Side-chain swaps in a minibinder against a MarR/EmrR regulator

The target is a bacterial MarR/EmrR family transcriptional regulator: MTGAAFDEVIHAPNRLQICSMLAAVDSMEFSVVREALGVSDSVLSKHVKVLQEAQYASVTKVRRRAWLALTPTGRKALAGHIGELRRIVKQAEADR

The starting minibinder is: MEEELKNYFFRYIDSERFKEDGEPYLIARLRSKKGKEGSVKVRSDSEEKLKILVRGVLFLLDLIFPSKNKADILKVEEKREKFIKKKLKKIKK

Predicted starting complex, target first:
Amino acid sequence: MTGAAFDEVIHAPNRLQICSMLAAVDSMEFSVVREALGVSDSVLSKHVKVLQEAQYASVTKVRRRAWLALTPTGRKALAGHIGELRRIVKQAEADR
Amino acid sequence: MEEELKNYFFRYIDSERFKEDGEPYLIARLRSKKGKEGSVKVRSDSEEKLKILVRGVLFLLDLIFPSKNKADILKVEEKREKFIKKKLKKIKK
């Protein structure tokens, strides 16, 4: 398997947004992601925990600041999921 | 760079250079319109690459959460809902 498959962990709306933001950088402070999503600390923490359990994201704490990053596994999974979404979109447009 | 970024939801404040395990990093400090500060970390010692990455991150953040003017946000959401409903009706025949 090349990882080009629909990923239900990533496809949740908030988690897709989180992964997309983290893919653009090496790491991002929890507060930046929270403010961008407009969610509470507890809501973001729940999504991050799901991503951690899937081994897609990591959290590094330095003095009271939490930094979020995609793992190499998470970056591959996101790329595969995006590839599958692109295939679906192309198929839907070709049917017209 | 500061003028180019002032209209985004997050504003660029400054950046600091440092090395970790021999790799050059830049930390860009951002401030939301609510006054909350936070940072993004990128592996680069090039200000041109930092500018591109910061601009890309700020653009992505604005795309996910368009204008923080609530009236504009509600209007955009209404248009998106109408468009989706209209497209669903065309599929159901």

Every verdict on binding comes from assessing modelled interfaces, so structures and outcomes alike are computed, not measured.

Q: What do the swaps E37A and K41E, both in the binder's third strand, do to the starting design?

A: Predicted binding is much weaker. Originally, binder E37 hydrogen-bonds through backbone to target S31, and K41 pairs its backbone with target D26 and S27. The variant cannot be placed reliably, so its contacts are unknown. A glutamate beside the target's acidic D26 may be repelled.

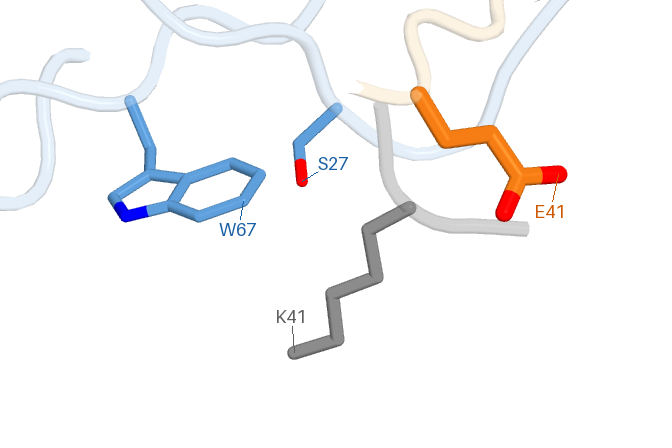
K41E, laid onto the earlier pose near target S27 and W67, with the old side chain gray, the new one orange and target residues blue. In every panel, a dashed line is a polar contact in that particular model; some don't hold up in repeat predictions, and the text doesn't count them.

Q: How does the binder fare with F10Y in its first strand and L53W in its second helix?

A: The pair is predicted to be harmful. F10 rests against target V32, E35 and A36, whereas Y10 keeps only V32. W53 reaches target A24 and V25 where leucine merely grazes A24, but this apparently does not compensate.

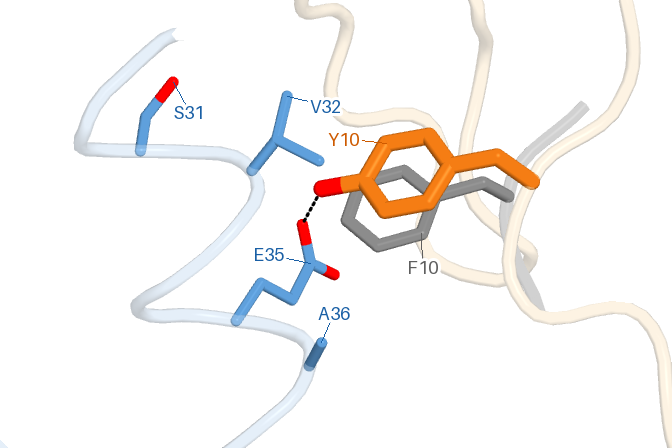
F10Y beside target S31, V32, E35 and A36.

Q: What if two binder loop phenylalanines become tyrosines, F9Y and F65Y?

A: Predicted binding is much stronger, and this variant becomes the current lead. F9 only leans on target E35, while Y9 hydrogen-bonds to it. Y65 keeps target A36 but loses L37, and binder R43 loses its backbone hydrogen bond to target D26. A hydroxyl suits the acidic E35 and plausibly explains the gain, though neither swap is tested alone.

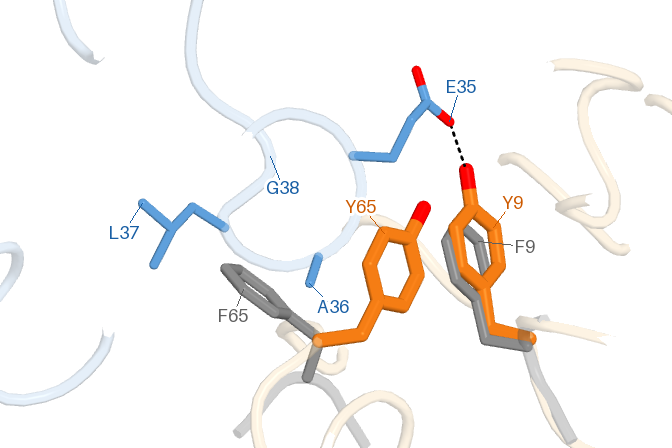
F9Y and F65Y with target E35, A36, L37 and G38.

Q: How does the current lead respond to E2L in a loop and R55N in the second helix?

A: It becomes far less likely to bind, by the model. Neither position touches the target consistently before or after, so the contacts do not explain the drop.

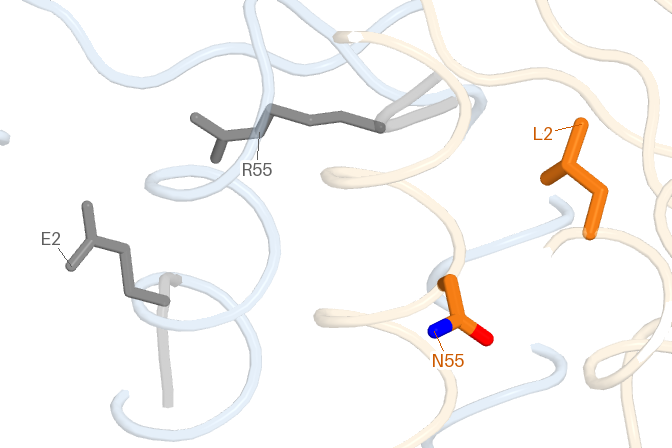
E2L and R55N, with the old binder laid onto the new pose and no target residue close enough to draw.

Q: What follows from R43Y in the third strand and I64N in the second helix?

A: Predicted binding is weaker. Y43 touches target D26 and makes a backbone hydrogen bond to it, but arginine's salt bridge is gone. N64 keeps isoleucine's neighbours, target Q17 and M21, and hydrogen-bonds to Q17. Losing a charge pair or putting an amide beside methionine may cost more than the new bonds return.

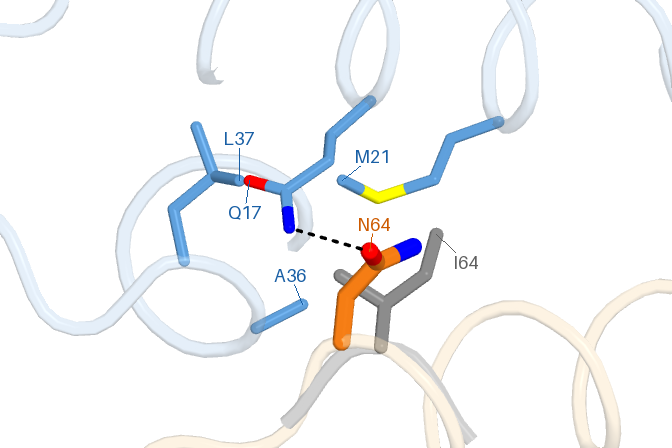
I64N among target Q17, M21, A36 and L37.

Q: What is the effect of K70I in a loop with K75E in the third helix?

A: These swaps are predicted to be harmful. Unlike the lysine, I70 settles against target H11 and L16, while position 75 has no lasting contact either way. Binder V57, I73 and L74 also gain contacts, but I64 leaves target M21. That loss or the charge reversal could outweigh the added packing.

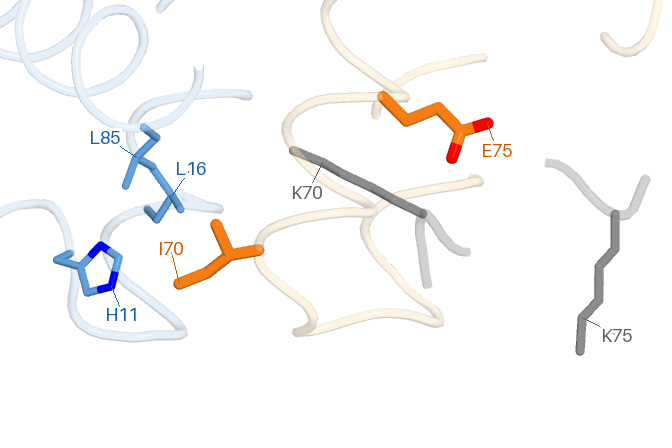
K70I and K75E with target H11, L16 and L85, the old binder laid onto the new pose.

Q: How do I64V in the second helix and N69L in a loop compare with the current lead?

A: The model makes this variant far less likely to bind. The shorter V64 keeps target M21 but trades Q17 for A36, and L69 loses asparagine's faint touch on target G38. These modest changes do not clearly account for so large a drop.

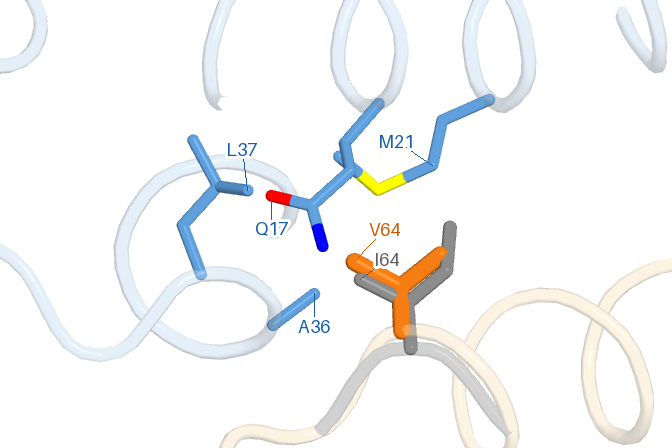
I64V near target Q17, M21, A36 and L37.

Q: What happens when D62N and E77V remove acidic groups from the second and third helices?

A: The pair is predicted to be harmless, with no clear gain, and is not kept. Position 62 stays out of the interface, and V77 newly brushes target S20 and R86. Binder V57 and I73 gain contacts while I64 loses target Q17, perhaps an even trade.

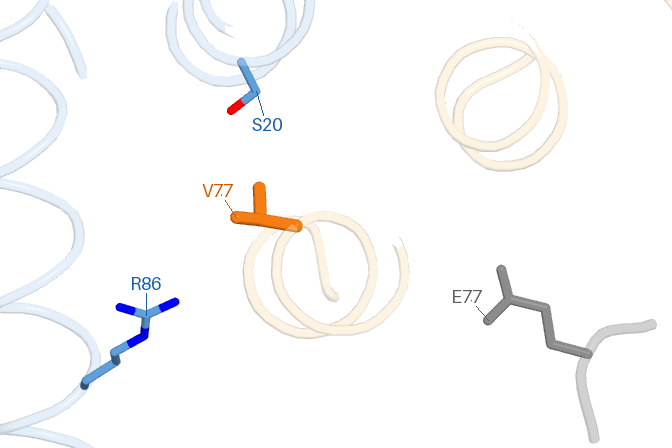
E77V near target S20 and R86, the old binder laid onto the new pose.

Q: What does K36V in the third strand do alongside K70I?

A: Predicted binding is about the same, so the current lead stays. V36 lies against target E35 as lysine does, suggesting that this contact needs no positive charge. I70 again reaches target H11, without a net benefit.

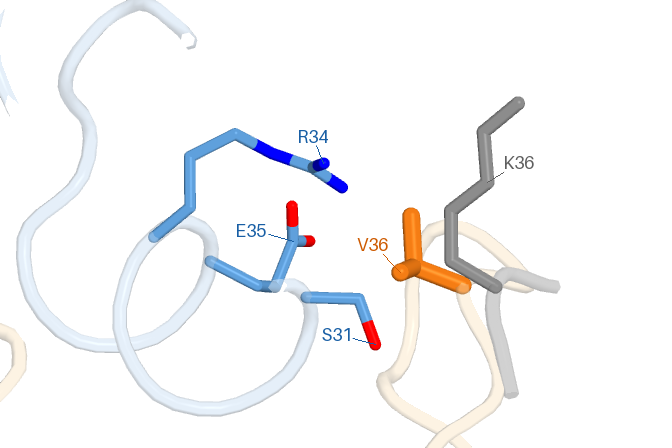
K36V beside target S31, R34 and E35.

Q: How does the binder take two serines, K51S in the second helix and N69S in a loop?

A: They are predicted to be very harmful. Position 51 has no stable target contact, and S69 loses only a glancing one with target G38, so the contacts explain little. Both variants replacing N69 fare badly, which may point to a role in shaping the binder's loop.

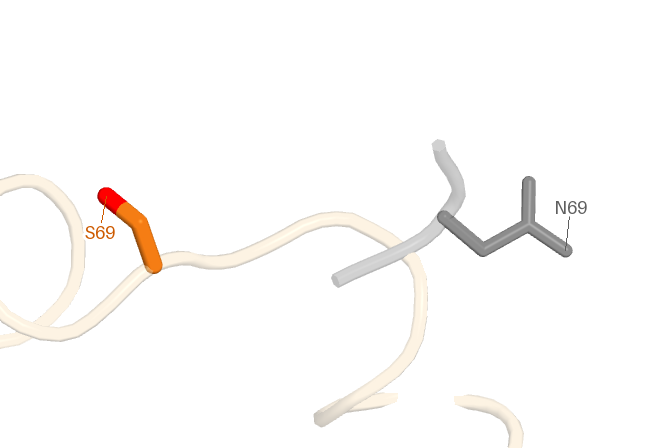
N69S, with the old binder laid onto the new pose and no target residue within drawing range.

Q: What comes of Y9L in a loop with I27V in the second strand?

A: Predicted binding is far weaker. L9 touches target A36 but cannot make tyrosine's hydrogen bond to target E35. Binder F10 also loses target A36, and L61 loses target M28. Position 27 skims target W67 either way, so the missing tyrosine is the likelier cause.

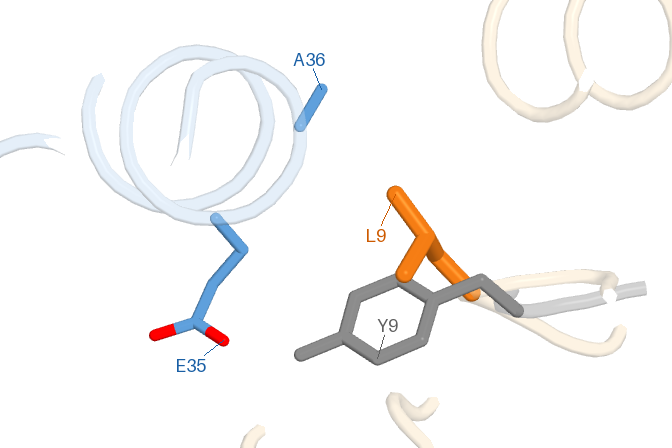
Y9L next to target E35 and A36.

Q: What if histidines enter the first and third strands, as F10H and G38H?

A: Binding becomes much less likely, by the model, and no reliable placement emerges. In the current lead, F10 covers target V32, E35 and A36, and binder G38 just reaches target E29, S31 and V32. Histidine may be too polar for the first site or too bulky for the second.

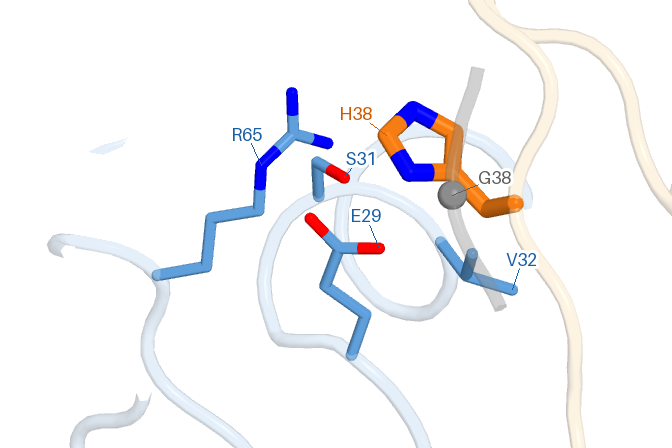
G38H with target E29, S31, V32 and R65.

Q: How do E37H in the third strand and L60R in the second helix fare?

A: They are predicted to be strongly harmful. H37 only grazes target S31, losing the backbone hydrogen bond. R60 bonds to the backbone of target S20, replacing leucine's light contact with S20, M21 and A24. A loosened strand or a charge in a largely nonpolar spot could be responsible.

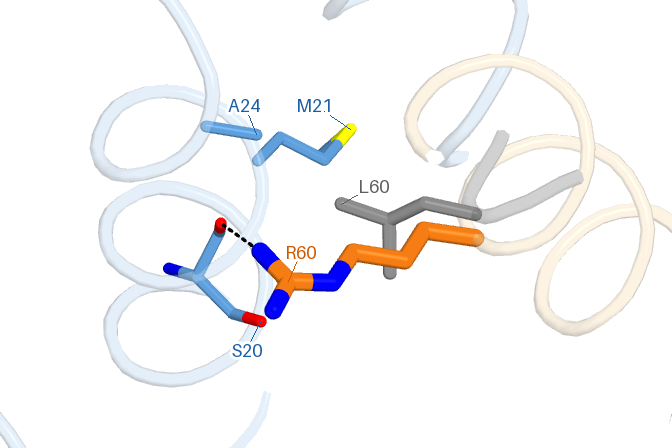
L60R beside target S20, M21 and A24.

Q: What do K36H in the third strand and V57F in the second helix bring?

A: Predicted binding is much weaker. H36 still meets target E35. V57 sits against target V25, whereas F57 reaches M21, A24 and M28. The pose shifts, and binder L61 loses target M28 and V32, suggesting that the larger ring displaces a well-fitted neighbour.

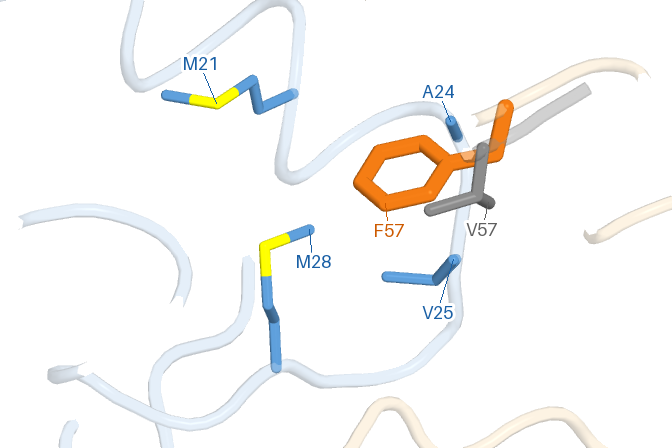
V57F among target M21, A24, V25 and M28.

Q: What is the result of replacing two binder rings, with F10M and Y65R?

A: The variant is less likely to bind, by the model. M10 holds target V32 and E35 but loses A36, while R65 touches target A36 as tyrosine does. Phenylalanine's flat ring probably covers this helical surface better than a flexible chain, though the arginine may contribute.

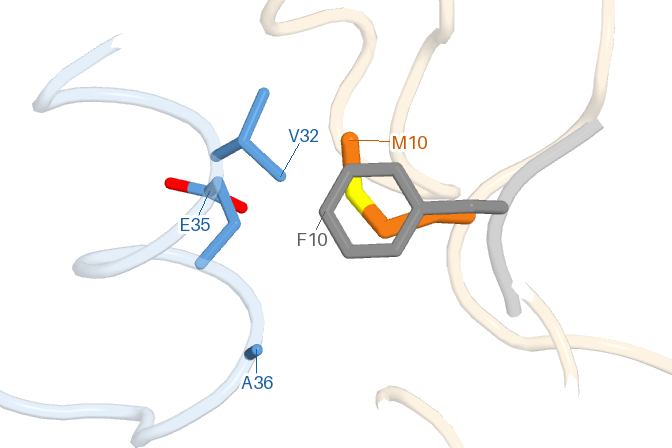
F10M against target V32, E35 and A36.

Q: How does the second helix accommodate L61F and I64T?

A: These swaps are predicted to be very harmful. L61 nestles among target M21, M28 and V32, but F61 meets only M21 and A36. T64 loses target M21 and scarcely reaches Q17. The nonpolar fit seems to suffer, and a new salt bridge from binder E81 to target R86 does not rescue it.

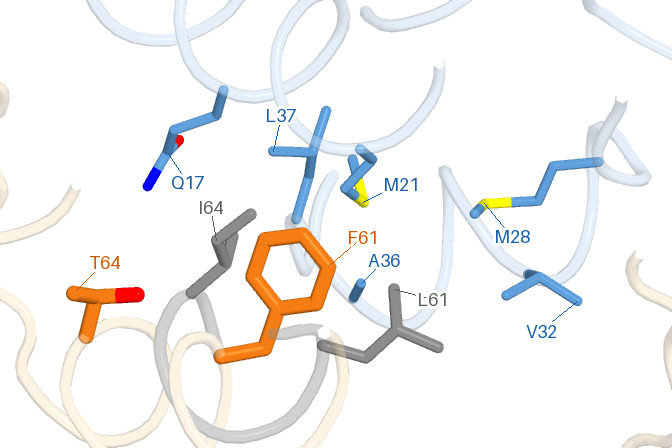
L61F and I64T with target Q17, M21, M28, V32, A36 and L37.

Q: What happens when K36V is paired with P24F in the second strand?

A: The pair is predicted to be helpful, and this variant becomes the current lead. V36 keeps lysine's contact with target E35, and binder position 24 stays clear of the target. Binder K70 now meets target P13 and Q17 and hydrogen-bonds to N14, while I64 loses Q17. Since K36V brings no gain alongside K70I, removing a strand proline may help indirectly, but no variant isolates it.

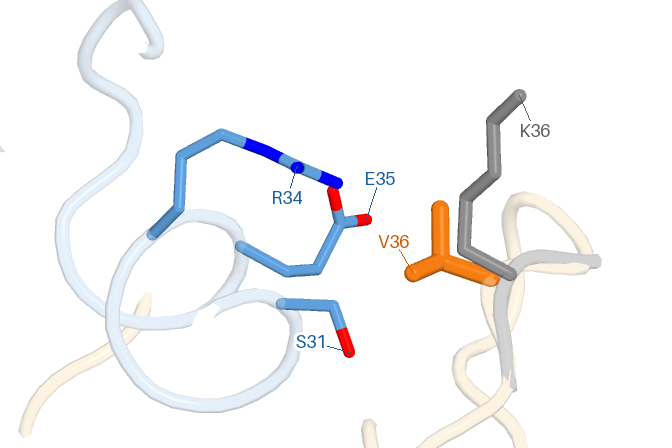
K36V near target S31, R34 and E35.

Q: How does this new lead respond to F59L and L61V in the second helix?

A: Predicted binding is weaker. Position 59 has no regular target contact in either form. V61 gives up target M21, M28 and V32 for A36, and binder K70 loses its bond to target N14. Valine is probably too short to fill leucine's place.

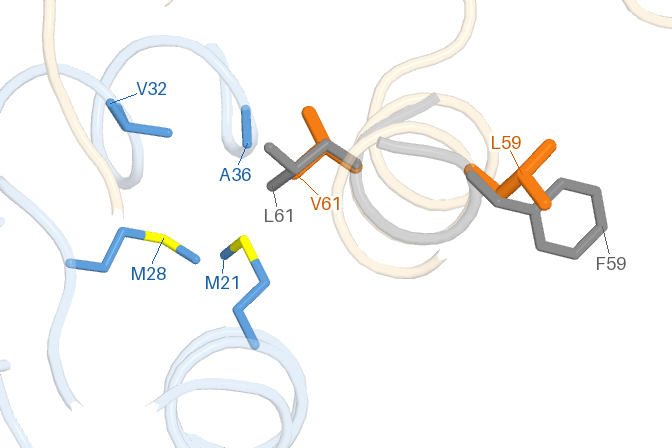
L61V and F59L with target M21, M28, V32 and A36.

Q: What about L61V combined with K70I?

A: This variant is less likely to bind than the current lead, by the model. V61 again trades leucine's contacts for target A36. I70 touches target H11 and L85 instead of P13, N14 and Q17. The repeated loss implicates L61V, although losing lysine's hydrogen bond may matter too.

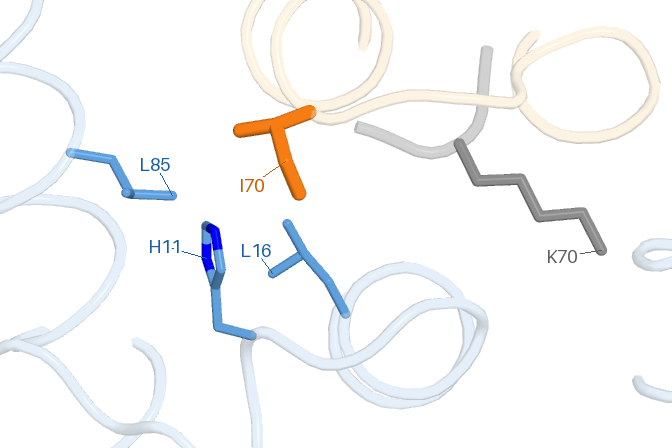
K70I near target H11, L16 and L85, the old binder laid onto the new pose.

The best design overall carries F9Y, P24F, K36V and F65Y, with a confidently modelled interface and much stronger predicted binding than the start: MEEELKNYYFRYIDSERFKEDGEFYLIARLRSKKGVEGSVKVRSDSEEKLKILVRGVLFLLDLIYPSKNKADILKVEEKREKFIKKKLKKIKK

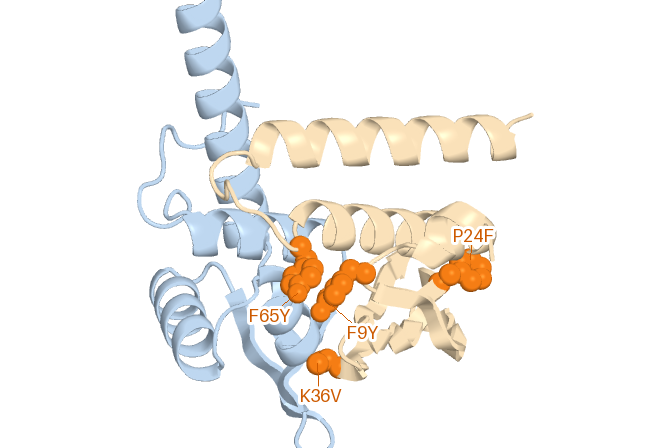
The final complex, with the target pale blue, the binder pale orange and side chains that differ from the start as orange spheres.

The predictions favor a binder strand whose S39 and K41 pair backbones with target E29, D26 and S27, with E37 bonded to target S31, glycine at 38, and positive K41 and R43 beside target D26. Around target V32, E35 and A36, they favor a hydrogen-bonding tyrosine at binder position 9 and phenylalanine at 10. The target's nonpolar patch of M21, A24, V25, M28 and V32 suits closely fitted aliphatic side chains: binder V57, L61 and I64.

In the best model, binder K70 bonds to target N14, I73 lies against target L16, Q17 and S20, and L74 against target I82, L85 and R86. Binder E77 and E78 add polar links to target S20 and R86, although E77 appears replaceable in an earlier lead.

Because the swaps come in pairs, individual blame remains an inference. Still, the predictions argue against an acid at binder position 41, bulk at 38 or 57, a larger or smaller residue at 61, a smaller or polar one at 64, and replacing Y9, F10, E37 or N69. They favor preserving this fit over gaining new contacts at its expense.